The starting design was a 120-residue nanobody directed at a NADAR family protein from Tsukamurella spumae. All structures and binding outcomes described here were computed, and none was tested experimentally.

Target sequence: MRVIDSFRGEHFFLSNFYPVGIRFRGNIFPSAEHAFMSAKTADERRIEAIRTAATPADAQRIGRSVPLVPDWDRIRFDVMAEVITAKFD

Starting nanobody sequence: QVQLQESGGGLVQPGGSLRLSCAASGSDTNFNLMGWYRQDPGKGRELVALIFRSGTTYYAGSVKGRFTISRDNAKNTVYLEMSSLKPEDTAVYYCNALRVYSYYSLSRFWGQGTQVTVSS

With each chain numbered sequentially, the nanobody sat mainly against the target's helical stretch from Phe77 to Thr85. Binder Leu33, Leu50, Phe52, Leu98 and Val100 packed along it, while Asn32 made a hydrogen bond and Arg53 a salt bridge to target Asp78. In CDR3, Tyr103 reached target Glu33, and Tyr104 and Leu106 met target Phe13 and Phe12, respectively. Each candidate was compared with the baseline, the best design up to that point.

Candidate 1 changed Tyr58 to Lys and Tyr103 to His. Tyr58 in CDR2 had no stable contact, whereas Tyr103 hydrogen-bonded to target Glu33 and lay against Phe36 and Met80. The changes increased predicted affinity and entered the baseline. In a shifted pose, Lys58 formed a salt bridge with target Asp89, His103 kept the tyrosine's contacts, and CDR3 gained backbone hydrogen bonds to target Phe12 and Leu14. Either change could have been responsible.

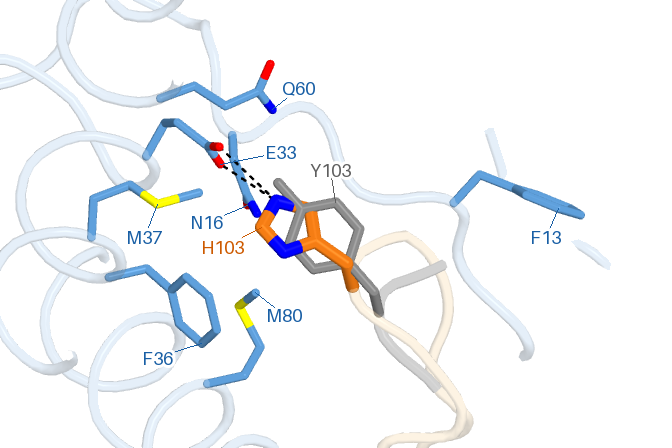
Tyr103 to His is shown with the old side chain gray, the new one orange, and target residues including Glu33, Phe36 and Met80 blue. Only one of the repeated predictions is pictured each time, with dashes for its possible hydrogen bonds; a bond that most other predictions lack is treated as absent in the text.

Candidate 2 changed Ser105 to Ala in CDR3, where the serine grazed target His11, Phe12 and Leu14. Predicted binding showed no real gain or loss, and the baseline stood. Alanine still brushed the latter two, suggesting that the hydroxyl contributed little.

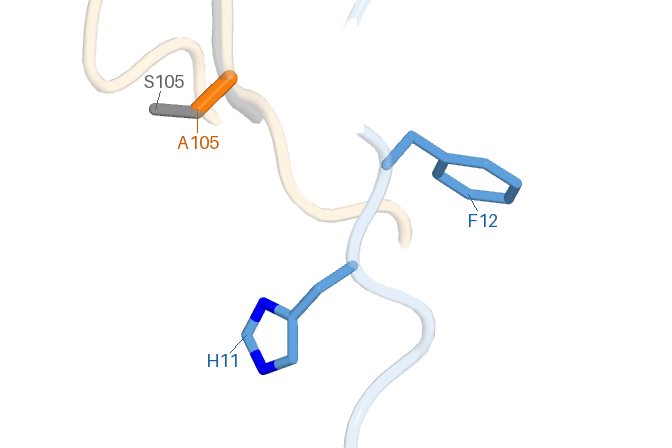
Ser105 to Ala is shown beside target His11 and Phe12.

Candidate 3 changed Phe52 to Tyr in CDR2, where the ring rested on target Ala81 and Glu82. The modelled binder looked neither better nor worse than the baseline and was set aside. Tyrosine traded packing on target Ala81 for a hydrogen bond to Thr85, perhaps an even exchange. Binder Val2 also gained a backbone hydrogen bond to target Phe7.

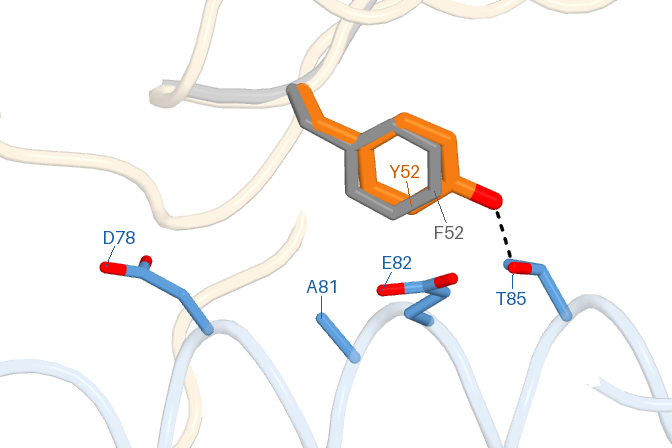
Phe52 to Tyr is shown with target Ala81, Glu82 and Thr85.

Candidate 4 changed Ser107 to Tyr, replacing a CDR3 residue hydrogen-bonded to target His11. The change was neutral for predicted binding and was not kept. The ring packed against the same histidine, possibly compensating for the lost bond.

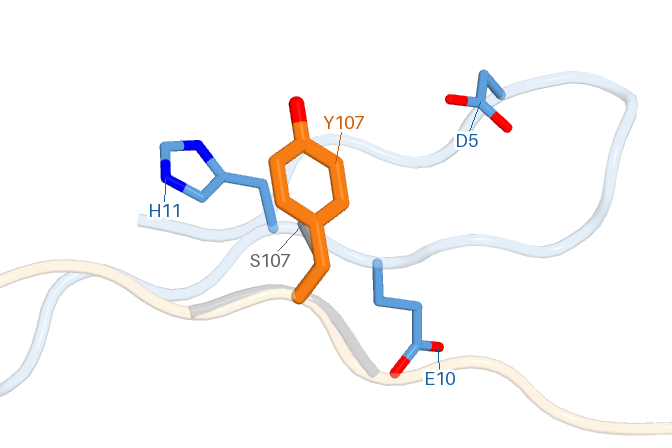
Ser107 to Tyr is shown near target Glu10 and His11.

Candidate 5 changed Asn32 to Arg and Ser105 to Tyr. Asn32 in CDR1 hydrogen-bonded to target Asp78, while Ser105 skimmed the surface around target Phe12. The pair sharply decreased predicted affinity and was discarded. No reliable pose emerged, so a lost hydrogen bond or crowding by the larger side chains remained conjecture.

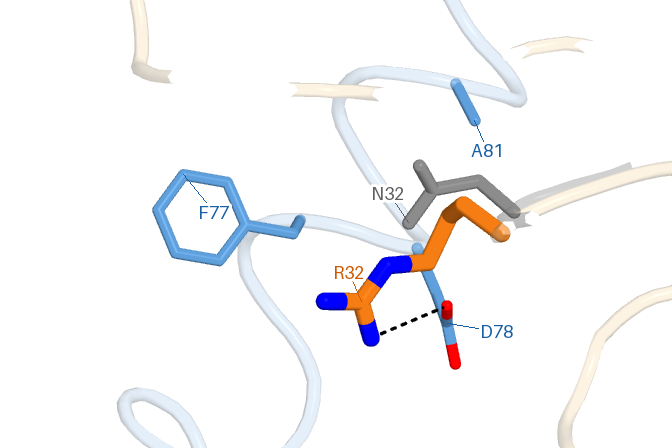
Asn32 to Arg is shown with target Phe77, Asp78 and Ala81.

Candidate 6 changed Ser102 to Val in CDR3, where the serine lightly touched target Phe77. The variant was dropped, with far worse predicted binding. It could not be placed confidently. So slight a contact did not explain the loss, although a β-branched side chain may have disturbed the loop's shape.

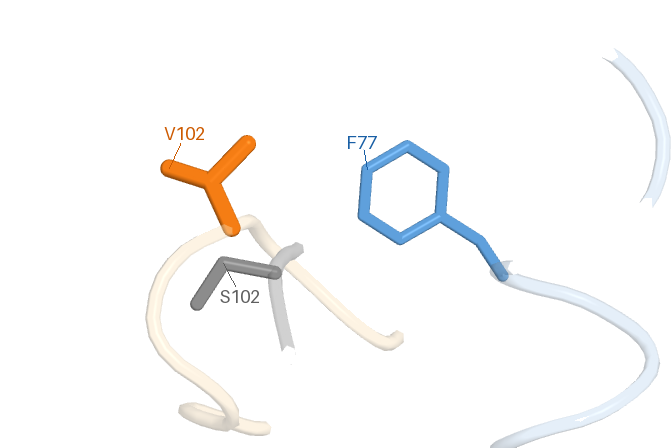
Ser102 to Val is shown beside target Phe77.

Candidate 7 changed Val100 to Leu and Arg108 to Tyr, both in CDR3. Val100 nestled against target Phe77, Met80 and Ala81, and Arg108 shared a backbone hydrogen bond with target Glu10. In the prediction the variant looked a much poorer binder, and the baseline stayed. Its pose was uncertain. Leucine may have fitted the valine's site badly, but neither change was tested alone.

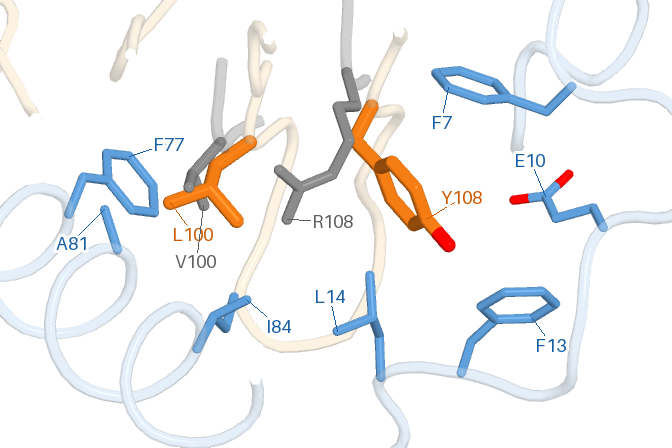
Val100 to Leu and Arg108 to Tyr are shown with target Glu10, Phe77 and Ala81.

Candidate 8 changed Leu106 to Arg. This CDR3 leucine contacted target Phe12, Leu14 and Ile84, with a backbone hydrogen bond to the first. The change was a winner for predicted binding and joined the baseline. Arginine still packed against target Ile84 and added a hydrogen bond to Asn16, suggesting that the site suited a long aliphatic stem with a polar tip. The pose shifted: binder Leu33 replaced Leu50 against target Thr85, and binder Tyr104 exchanged its backbone bond to target Leu14 for a hydrogen bond to Gln60.

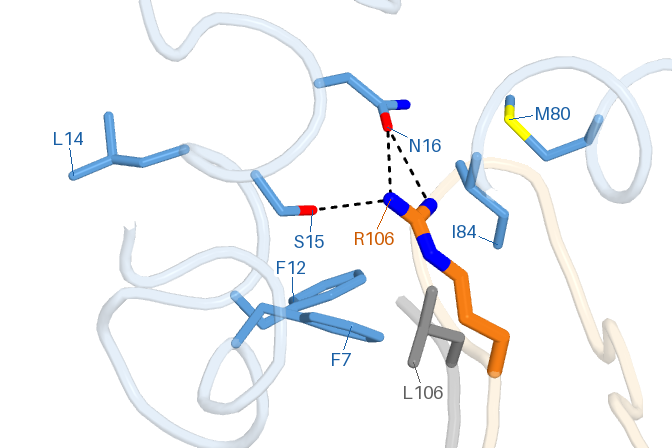
Leu106 to Arg is shown with target Phe12, Asn16 and Ile84.

Candidate 9 changed Leu98 to Phe and Ser105 to Gly in CDR3. Leu98 lay against target Ala81 and Ile84, and Ser105 grazed target Phe12. The changes decreased predicted affinity and were rejected. Phenylalanine kept the leucine's partners, glycine had none, and packing grew elsewhere, so the contacts offered little explanation. Ring bulk or added loop flexibility may have mattered.

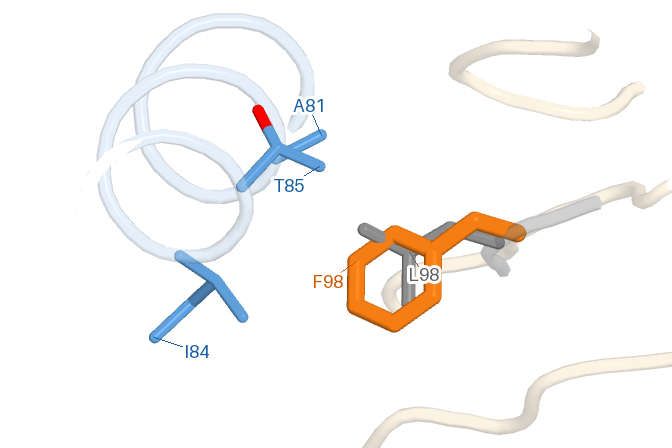
Leu98 to Phe is shown with target Ala81, Ile84 and Thr85.

Candidate 10 changed Tyr101 to Arg and Arg106 to Asn in CDR3. Tyr101 brushed target Phe77, and Arg106 engaged target Asn16 and Ile84. The variant was dropped for weaker predicted binding. Arg101 remained peripheral, while Asn106 kept the packing but lost the hydrogen bond, plausibly because it was too short to reach target Asn16.

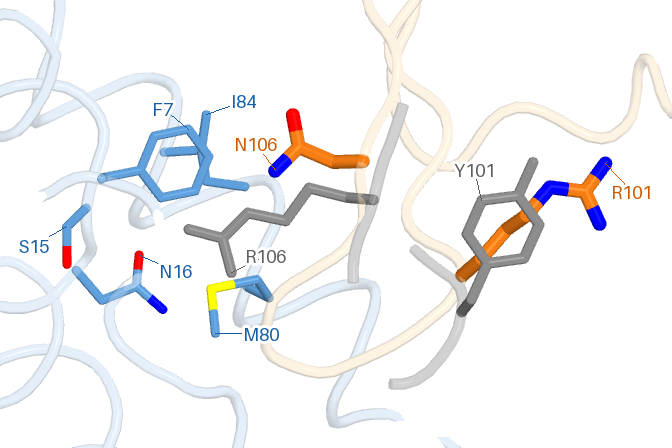
Tyr101 to Arg and Arg106 to Asn are shown with target Asn16, Met80 and Ile84.

Candidate 11 changed Asn32 to Ile and Tyr104 to Ser, replacing the hydrogen-bond partners of target Asp78 and Gln60, respectively. The modelled binder looked far worse than the baseline and was abandoned. No dependable pose was found. Isoleucine's side chain cannot hydrogen-bond to aspartate, a possible cause that was not isolated.

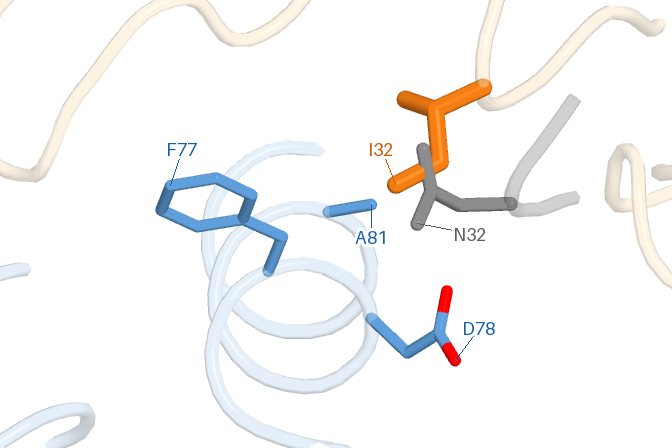
Asn32 to Ile is shown near target Phe77, Asp78 and Ala81.

Candidate 12 changed Leu50 to Ile and Val100 to Leu. Leu50 in CDR2 scarcely reached target Thr85, and Val100 rested on target Phe77, Met80 and Ala81. The pair lost heavily in predicted binding and was not kept. Both new residues packed against those partners, but binder His103 and Tyr104 lost hydrogen bonds to target Asn16 and Gln60. Leu100, shared with candidate 7, may have displaced CDR3.

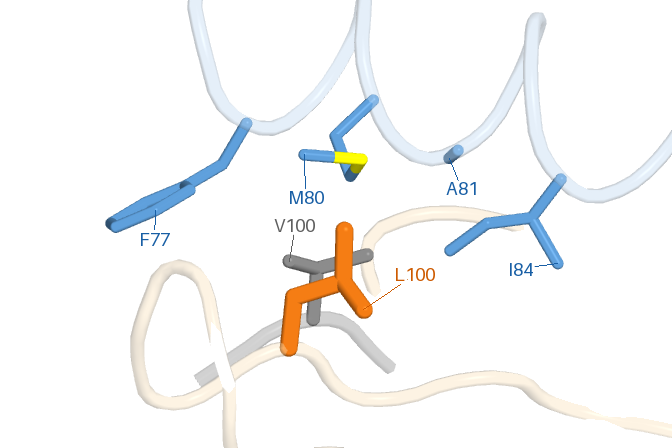
Val100 to Leu is shown with target Phe77, Met80 and Ala81.

Candidate 13 changed Phe52 to Gly and Tyr101 to Ala. Phe52 leaned on target Glu82, and Tyr101 skimmed target Phe77. The changes lowered predicted affinity, leaving the baseline in place. Alanine preserved the light touch, whereas glycine made no stable contact, pointing tentatively to the missing Phe52 ring.

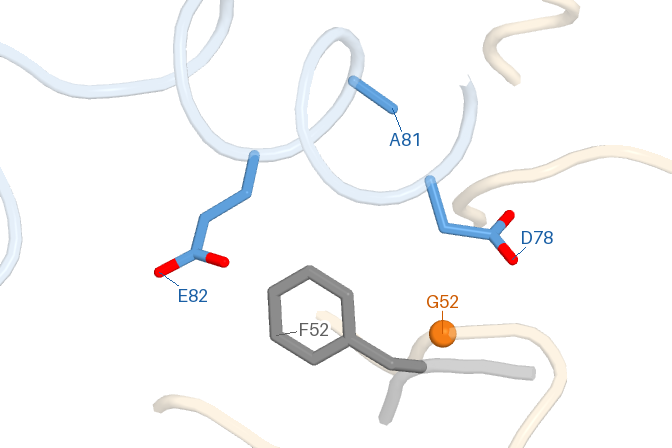
Phe52 to Gly is shown near target Asp78, Ala81 and Glu82.

Candidate 14 changed Leu33 to Ala and Tyr104 to Glu. Leu33 in CDR1 packed against target Thr85, and Tyr104 hydrogen-bonded to target Gln60. The variant had better predicted binding and was kept as the baseline. Neither new residue held a steady contact, but the pose shifted, bringing binder Leu50, Phe52 and Arg53 against target Thr85, Ala81 and Asp78, respectively. Reduced bulk may have let CDR2 settle onto the helix.

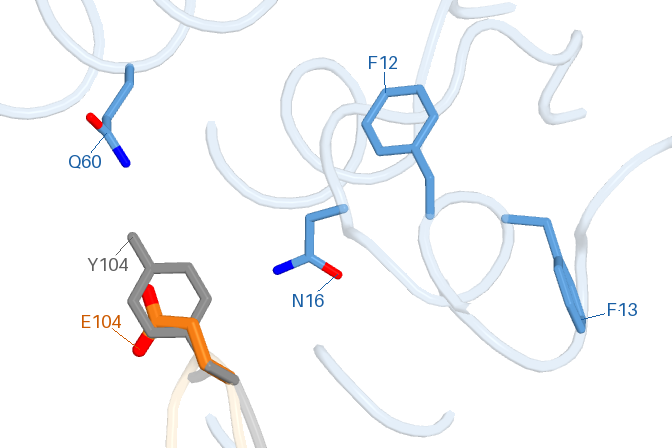
Tyr104 to Glu is shown with target Phe13, Asn16 and Gln60.

Candidate 15 changed Asn32 to Tyr and Phe52 to Asn. Asn32 bonded to target Asp78, and Phe52 covered target Ala81 and Glu82. The variant looked a far weaker binder in the prediction and was discarded. Its placement was unreliable, perhaps because two contacts with the helix were disturbed at once.

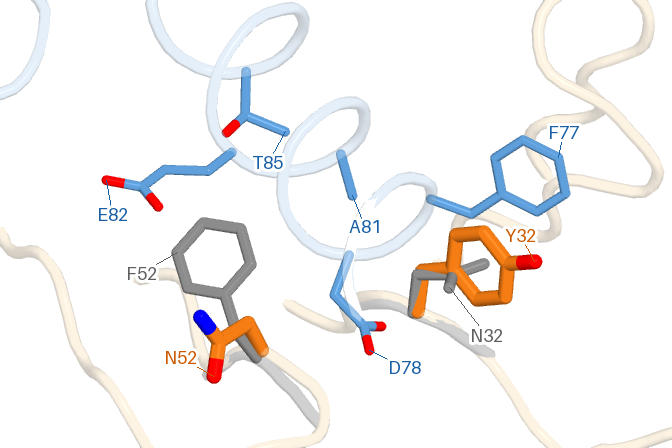
Asn32 to Tyr and Phe52 to Asn are overlaid on the baseline pose near target Asp78, Ala81 and Glu82.

Candidate 16 changed Arg108 to Thr, where the arginine now only grazed target Ile84 and Thr85. The change was neutral for predicted binding and was not adopted. Threonine made no lasting contact, suggesting that this side chain mattered little.

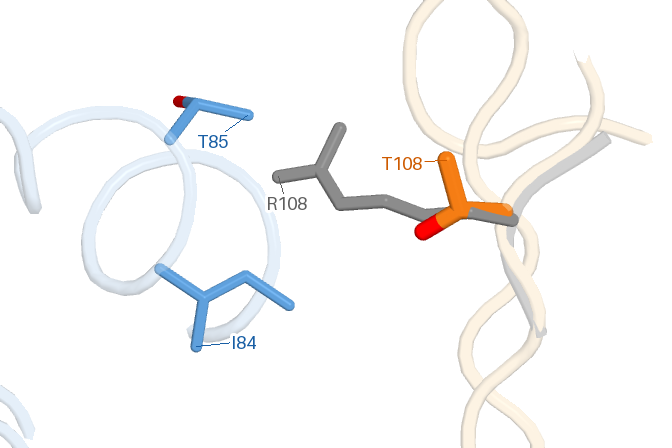
Arg108 to Thr is shown near target Ile84 and Thr85.

Candidate 14 was the best design overall, carrying Leu33 to Ala, Tyr58 to Lys, Tyr103 to His, Tyr104 to Glu and Leu106 to Arg. Its predicted binding was far better than the starting design's, and its interface was modelled with moderate confidence.

Final nanobody sequence: QVQLQESGGGLVQPGGSLRLSCAASGSDTNFNAMGWYRQDPGKGRELVALIFRSGTTKYAGSVKGRFTISRDNAKNTVYLEMSSLKPEDTAVYYCNALRVYSHESRSRFWGQGTQVTVSS

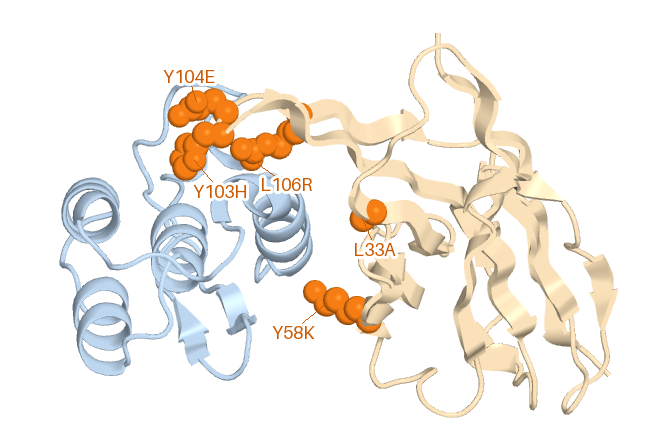
The final complex is shown with the target pale blue, the binder pale orange and the changed side chains as orange spheres.

The predictions favored hydrophobic cover of the target helix by binder Leu50, Phe52, Leu98 and Val100, with tyrosine tolerated at position 52. They also favored polar partners around that patch: Asn32 and Arg53 for target Asp78, His103 for target Asn16 and Glu33, and the long Arg106 spanning target Ile84 and Asn16. Smaller residues at binder positions 33 and 104 helped as a pair, while the Lys58 salt bridge was not among the final contacts. The clearest change to avoid was Ser102 to Val. Replacing binder Asn32 or Tyr101, enlarging Leu98 or Val100, removing the ring at 52 and shortening Arg106 were also disfavored, although each was tested only alongside another change.